# Nanobody variants against a streptococcal XRE family protein

The target is a putative XRE family transcriptional regulator from Streptococcus, possibly a single domain of it. The modelled site spans helices and adjoining loops, where hydrophobic side chains lie beside acidic ones.

Target sequence: MALDQFVAERIQTLRKDFHLTQEQLAEAAGLDVSSIAKIERGERSNIKVNTLEKIVDAFGLSMSTFFQQHVHDKDENASNDLSFEKFQKTLLRLSPEKRKEYLKLFEAIVNVESMQY

Starting nanobody (VHH): DVQLVESGGGLVQPGGSLRLSCAASGFTFSSYNMGWFRQAPGKEREFIGGITRSSGTTYYAVSVKGRFTISRDNSKNTLYLQMNSLRPEDTAVYYCAAAPDGFRKREESYDYWGQGTLVTVSS

The predicted pose of the binder on its target:
């Protein structure tokens, strides 16, 4: 999954979980009303880091938590470890340079945030 | 040592108003999302609303939207709940809670809890 697609899907999922309209989220993030709709539809492939930070902050989340992938079915005991294993395999398929780049980014995100769960 | 202390609870008539305060100490208040929960007698604790740490975005349960207002004053390390148009079904122990990161409407997302303050709405 491309990063912009992940971001778009994650924003939409969180917004629905908080029972927010796109307009309400845009207002909370200090953005134009259409910005959330364009991002969620994937019409904005080049989202500024500051724009993303405003959106993530409107949810009260850290950037690290925003990028954590929740892949589980309703049986929480069975699916969580499989999702992590799939992610590891996907990383191993990347070129060594690309894998190093992504791991460096993910480690920075995780290290900025305390794990509290 | 982290403390959250609710105050302002009491007896109020239906249609009345009440303002609760939650005084925080022992952590960086401005870095925490804050929530209000309540527990009526014999019922499970329910999320009634919250406010984010930076933007101050507020969220409300359907049962209280339009009647309750959440605010915070980071300079006083204090969270507020303004309750208007109170009804007998609003009778409950009200709790404030703090979460540094994570889902704000789930109890598991909150690290710190107050002891609660009783609100009774009765004629």
């Amino acid at each position: 999954m491309a990063l912009d697609q992940f971001v778009a899907e994650r924003i939409q999922t969180l917004r629905k979980d908080f029972h927010l309209t796109q307009e309400q989220l845009a207002e909370a993030a200090g953005l134009d009303v259409s910005s959330i709709a364009k991002i969620e539809r994937g019409e904005r492939s080049n989202i500024k880091v500051n724009t993303l930070e405003k959106i993530v902050d409107a949810f009260g989340l850290s950037m690290s938590t925003f990028f954590q992938q929740h892949v589980h079915d309703k049986d929480e005991n069975a699916s969580n470890d499989l999702s992590f294993e799939k992610f590891q395999k996907t990383l191993l398929r990347l070129s060594p340079e690309k894998r190093k780049e992504y791991l460096k980014l993910f480690e920075a995100i995780v290290n900025v945030e305390s794990m509290q769960y | 040592d982290v403390q959250l202390v609710e105050s302002g609870g009491g007896l109020v008539q239906p249609g009345g108003s009440l303002r609760l305060s939650c005084a925080a100490s022992g952590f960086t208040f401005s870095s925490y999302n804050m929530g209000w929960f309540r527990q009526a007698p014999g019922k499970e604790r329910e999320f009634i609303g919250g406010i984010t740490r930076s933007s101050g975005t507020t969220y409300y349960a359907v049962s209280v939207k339009g009647r309750f207002t959440i605010s915070r004053d980071n300079s006083k390390n204090t969270l507020y709940l303004q309750m208007n148009s109170l009804r007998p079904e609003d009778t409950a122990v009200y709790y404030c809670a703090a979460a540094p990161d994570g889902f704000r409407k789930r109890e598991e997302s909150y690290d710190y809890w107050g002891q609660g303050t009783l609100v009774t709405v009765s004629s």

Structures and binding outcomes alike are in silico predictions, not measurements. Numbering is sequential along each chain rather than by an antibody scheme. Each variant mutates the best nanobody so far, called the template, and is compared with it.

## The CDR2 and CDR3 loops

The variant with Asp101 to Pro and Arg104 to Leu, both in CDR3, is predicted to be affinity-reducing. Two charges are removed, but neither design docks reliably, so contacts cannot explain the result.

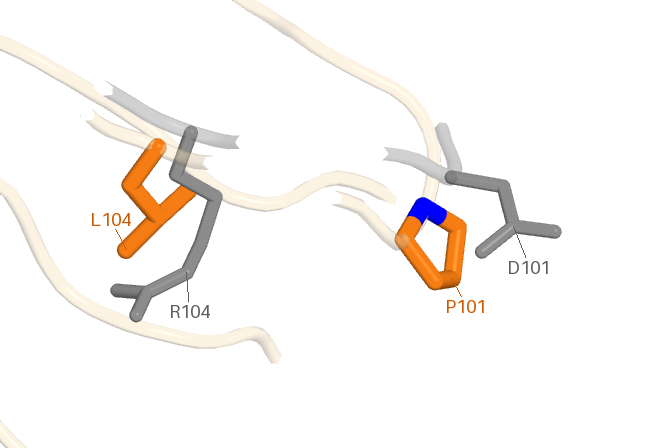
Asp101 to Pro and Arg104 to Leu, with the old binder overlaid on the new pose, old side chains gray, new ones orange and no target residue (otherwise blue) within range. These views use one predicted model apiece and draw its polar contacts as dashes; the text follows the consensus of the predictions, so the two can differ.

Following Thr57 to Leu in CDR2 and Gly102 to Trp in CDR3, the target is expected to be bound far better than by the template. A defined complex appears, with Leu57 against target Phe18, Leu20 and Ala28, and Trp102 against target Leu61 and Thr65. Added hydrophobic contact probably helps, though neither mutation is isolated. This variant becomes the template.

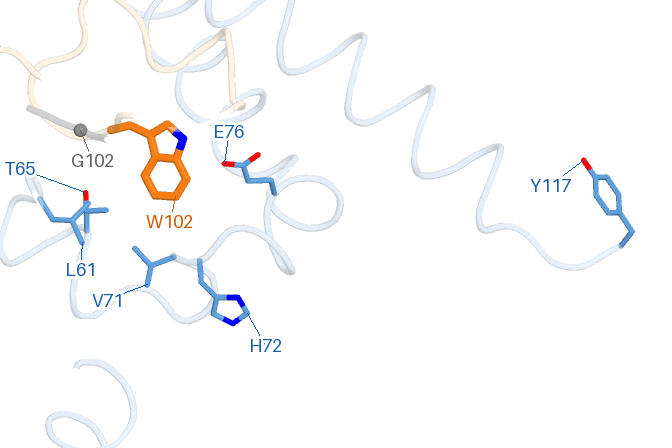
Gly102 to Trp, with target Leu61, Thr65 and Val71.

Predicted binding after Gly56 to Asp in CDR2 and Phe103 to Leu in CDR3 is far weaker. Position 56 makes no lasting contact in either form. Phe103 rests on target Phe18, whereas Leu103 only grazes target Leu61 and Thr65, and binder Trp102 loses Leu61. Lost aromatic packing or lost glycine flexibility could be responsible.

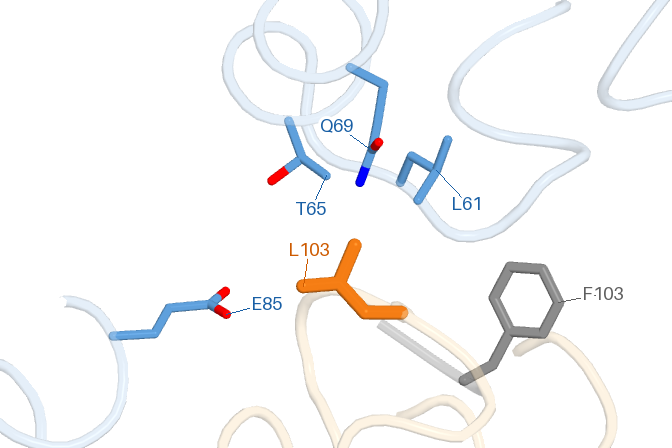
Phe103 to Leu near target Leu61 and Thr65, with the old binder overlaid on the new pose.

## Around target Phe18 and Gly60

In the model, the CDR2 variant Thr52 to Trp seems to bind far less strongly than the template. Thr52 fits against target Phe18, Phe59 and Gly60, and tryptophan keeps only the phenylalanines. Binder Asn33, Leu57 and Tyr59 lose target Gly60, Phe18 and Asp17, respectively. The bulky ring appears to displace its neighbours, at a cost that new contacts, including a salt bridge from binder Lys105 to target Asp17, do not repay.

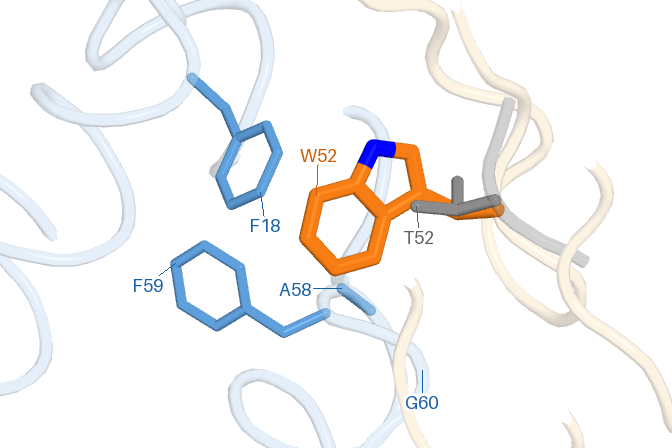
Thr52 to Trp, with target Phe18, Ala58, Phe59 and Gly60.

Thr52 to Asn with Arg104 to Tyr is computed to be affinity-reducing. Asn52 trades threonine's packing for a hydrogen bond to the backbone of target Ala58. Tyr104 contacts target Asp17 and Phe18 but cannot keep arginine's salt bridges to target Asp17 and Asp73. Either exchange could be unfavorable.

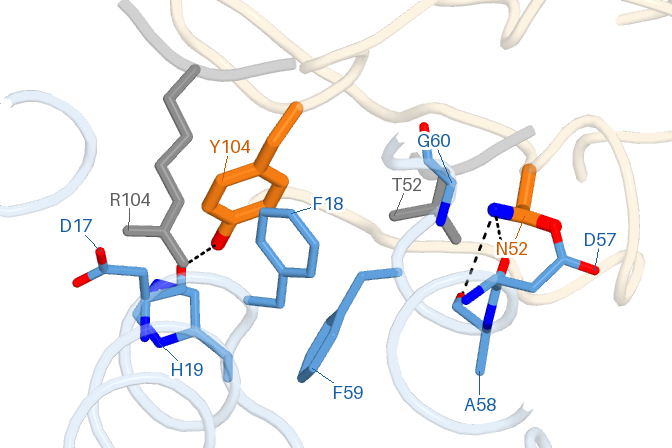
Thr52 to Asn and Arg104 to Tyr, with target Asp17, Phe18 and Ala58.

## The target segment from Asp57 to Thr65

Following Arg53 to Asn in CDR2 and Asp101 to Leu, the target is predicted to be bound far worse. In the template, Arg53 pairs with target Asp57 and hydrogen-bonds to the target backbone at Gly60 and Leu61, while Asp101 hydrogen-bonds to target Ser62 and Thr65. The variant has no reliable placement, suggesting that this polar network helps orient the nanobody.

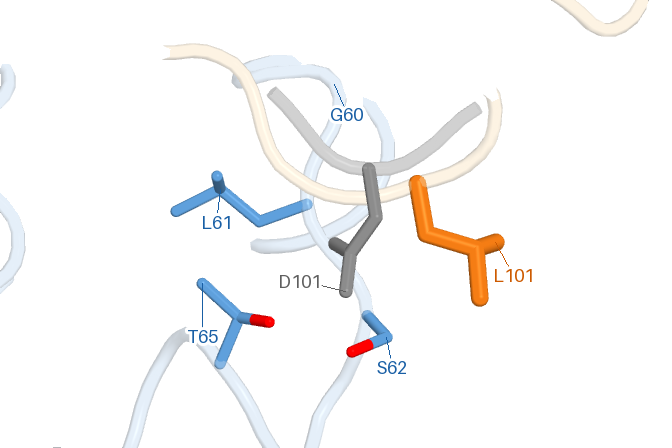
Asp101 to Leu, overlaid on the earlier pose, with target Ser62 and Thr65.

Modelled binding after Ser54 to Ala and Leu57 to Lys, both in CDR2, is far weaker. Alanine lacks the hydroxyl that bonds to target Asp57, and lysine would bring a charge to the hydrophobic patch that leucine covers. No dependable complex forms, and the two effects cannot be separated.

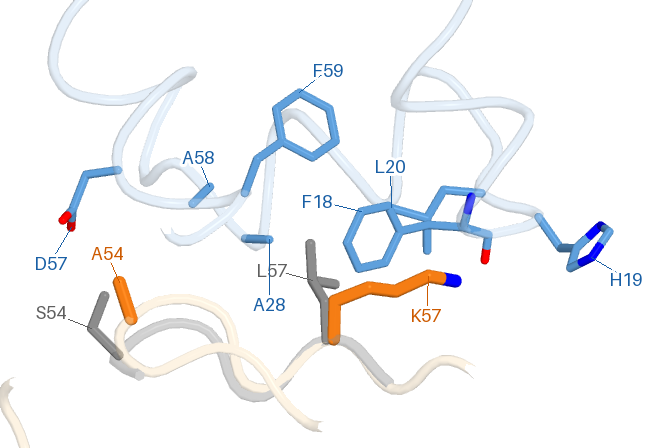
Ser54 to Ala and Leu57 to Lys, overlaid on the earlier pose, with target Phe18, Leu20, Ala28 and Asp57.

The variant with Leu57 to Ile and Asp101 to Met seems, by prediction, to bind far less strongly. Its docking is uncertain. Isoleucine stays hydrophobic but branches nearer the backbone, while methionine cannot reproduce aspartate's hydrogen bonds to target Ser62 and Thr65.

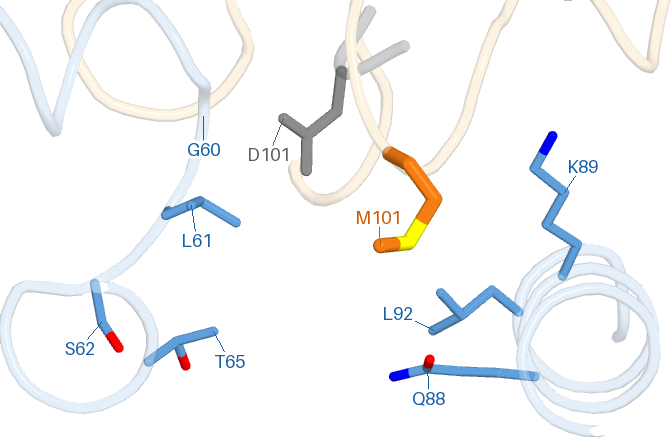
Asp101 to Met, with target Gly60, Leu61, Ser62 and Thr65.

Asp101 to Met alone is predicted to be strongly affinity-reducing. The defined complex is lost even with binder Leu57 intact, so this mutation suffices. A short carboxylate probably suits the backbone and hydroxyl groups around target Ser62, consistent with the declines in the variants carrying proline or leucine here.

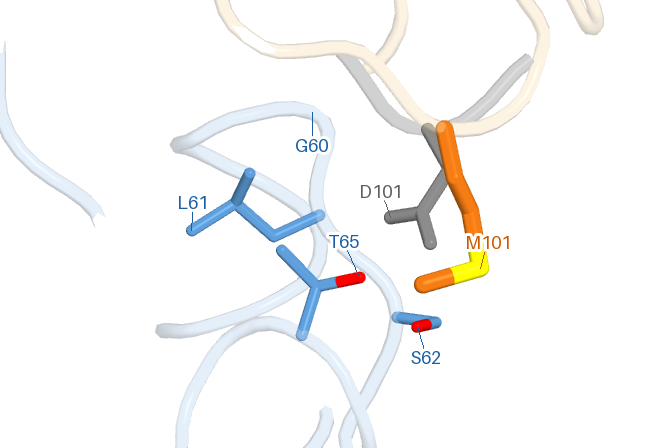
Asp101 to Met, overlaid on the earlier pose, with target Leu61, Ser62 and Thr65.

## The acidic residues around the site

Following Tyr59 to Asn in CDR2, the target is expected to be bound about as well as by the template, which is retained. Packing against target Asp17 gives way to a hydrogen bond with its backbone, and binder Arg104 loses its salt bridge to that residue. Gains and losses may roughly cancel.

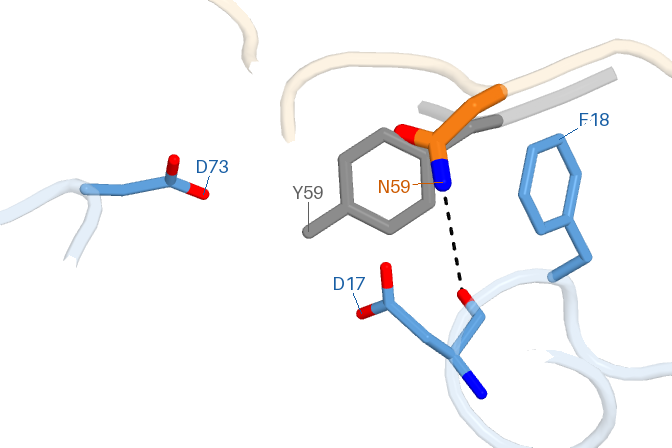
Tyr59 to Asn, with target Asp17, Phe18 and Asp73.

Predicted binding after Tyr59 to Lys is stronger. Lysine keeps the contact with target Asp17, reaches target Phe18 and forms salt bridges with target Asp17 and Asp73, although binder Arg104 again loses Asp17. A long, positively charged side chain plausibly suits this mixed aromatic and acidic surface. Lys59 is carried forward.

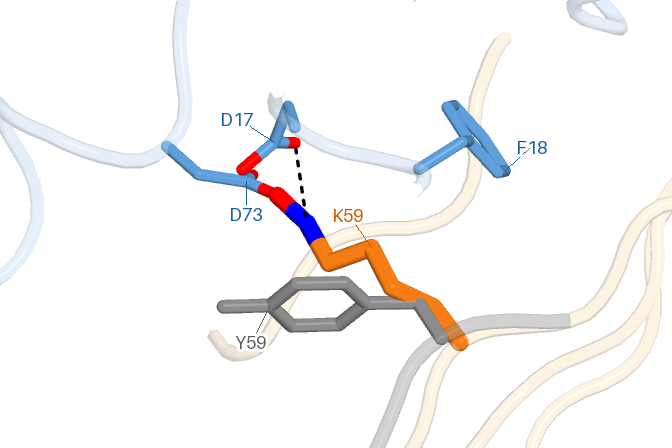
Tyr59 to Lys, with target Asp17, Phe18 and Asp73.

The CDR3 variant with Arg104 to Tyr and Arg106 to Lys seems in the model to bind about as strongly as the template. Both arginines form salt bridges with target Glu85, whereas Tyr104 has no persistent partner and Lys106 only brushes target Ser79 and Leu82. Binder Lys59 also loses target Asp73. These charge pairs apparently contribute little, and the template stays unchanged.

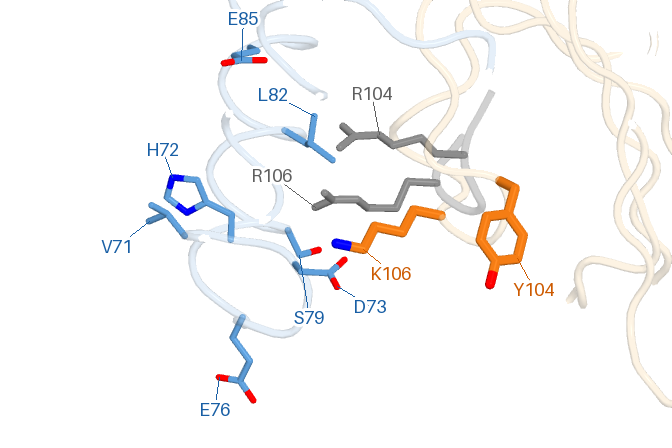
Arg104 to Tyr and Arg106 to Lys, with target Ser79, Leu82 and Glu85.

## Packing surfaces of CDR3 and CDR2

Following Trp102 to Gly and Arg104 to Leu, the target is predicted to be bound better. Gly102 keeps the backbone hydrogen bond to target Gly60 but gives up tryptophan's packing against target Leu14, Leu61 and Val71. Binder Phe103 shifts from target Phe18 onto Leu14, Leu61 and Thr65, while Leu104, lacking arginine's bridge to target Glu85, covers Phe18. The loop seems to repack more favorably, though neither mutation can be credited alone. Both enter the template.

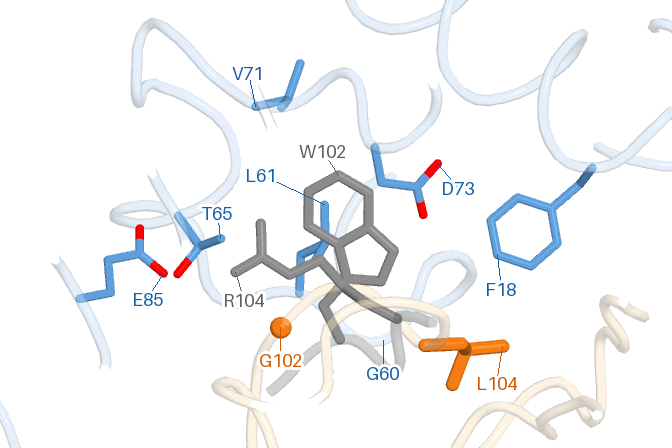
Trp102 to Gly and Arg104 to Leu, with target Phe18, Gly60, Leu61 and Val71.

Computed binding after Thr52 to Ser and Phe103 to Asn is weaker. Ser52 exchanges threonine's packing for a hydrogen bond to the backbone of target Ala58. Phe103 lies against target Leu14, Leu61, Thr65 and Val71, but Asn103 scarcely reaches Leu61, and binder Gly102 loses its backbone bond. Reduced nonpolar contact at either position is a likely cause.

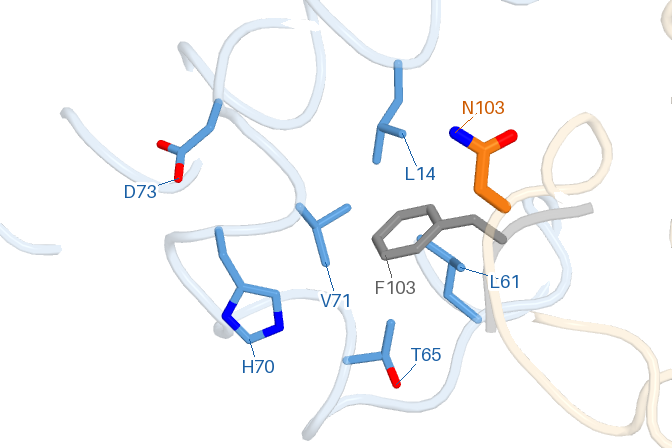
Phe103 to Asn, with target Leu14, Leu61, Thr65 and Val71.

The variant with Thr52 to Trp and Ser54 to Asn seems, by prediction, to bind far less strongly. It has no reliable placement. Crowding near target Phe18 and Gly60 would match the earlier tryptophan result, but disturbing the hydrogen bond from Ser54 to target Asp57 may also contribute.

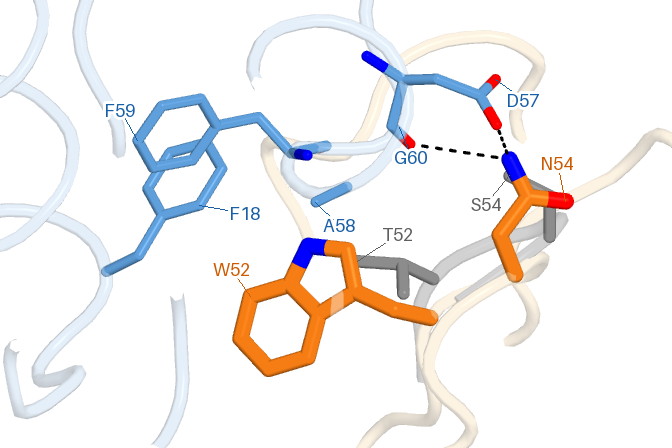
Thr52 to Trp and Ser54 to Asn, with target Phe18, Asp57 and Gly60.

Leu57 to Gly with Arg106 to Gln is modelled as affinity-reducing. Gly57 retains only a trace of contact with target Phe18, and binder Ser54 and Ser55 rearrange around target Asp57 and Ala58. Gln106 still meets target Leu82, as arginine does. Loss of leucine's packing is the likelier cause, although it is not isolated.

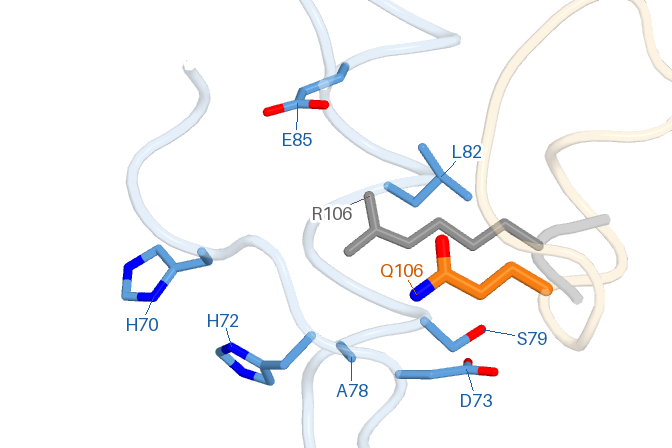
Arg106 to Gln, with target Ser79, Leu82 and Glu85.

## The interface as a whole

The best design differs from the start by Thr57 to Leu, Tyr59 to Lys and Arg104 to Leu, with position 102 back at glycine. It is predicted to bind far better than the start, through a confidently modelled interface.

Final nanobody: DVQLVESGGGLVQPGGSLRLSCAASGFTFSSYNMGWFRQAPGKEREFIGGITRSSGLTKYAVSVKGRFTISRDNSKNTLYLQMNSLRPEDTAVYYCAAAPDGFLKREESYDYWGQGTLVTVSS

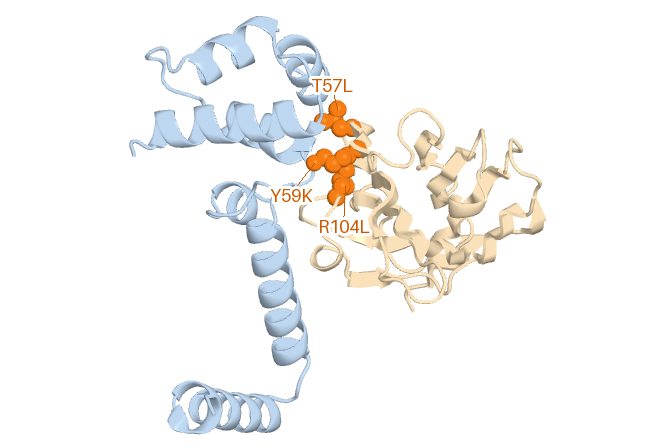
The final complex, with the target pale blue, the binder pale orange and side chains that differ from the start as orange spheres.

The predictions favor a binder that combines hydrophobic packing with a polar network. Binder Leu57 and Leu104 cover the region around target Phe18, and aromatic Phe103, next to a small residue at 102, covers target Leu14 and Leu61. Binder Arg53 and Ser54 engage target Asp57, Asn33 and Gly102 bond to the backbone of target Gly60, and Asp101 bonds to target Ser62 and Thr65. Compact threonine is preferred at binder position 52 and lysine at 59, where the final model retains packing but not the salt bridges.

Charge pairing with target Glu85 appears dispensable. The predictions most clearly disfavor bulk at binder position 52 and a nonpolar residue at 101. Paired mutations also argue against charge or glycine at 57, replacing Arg53 or Ser54, and removing the ring at 103.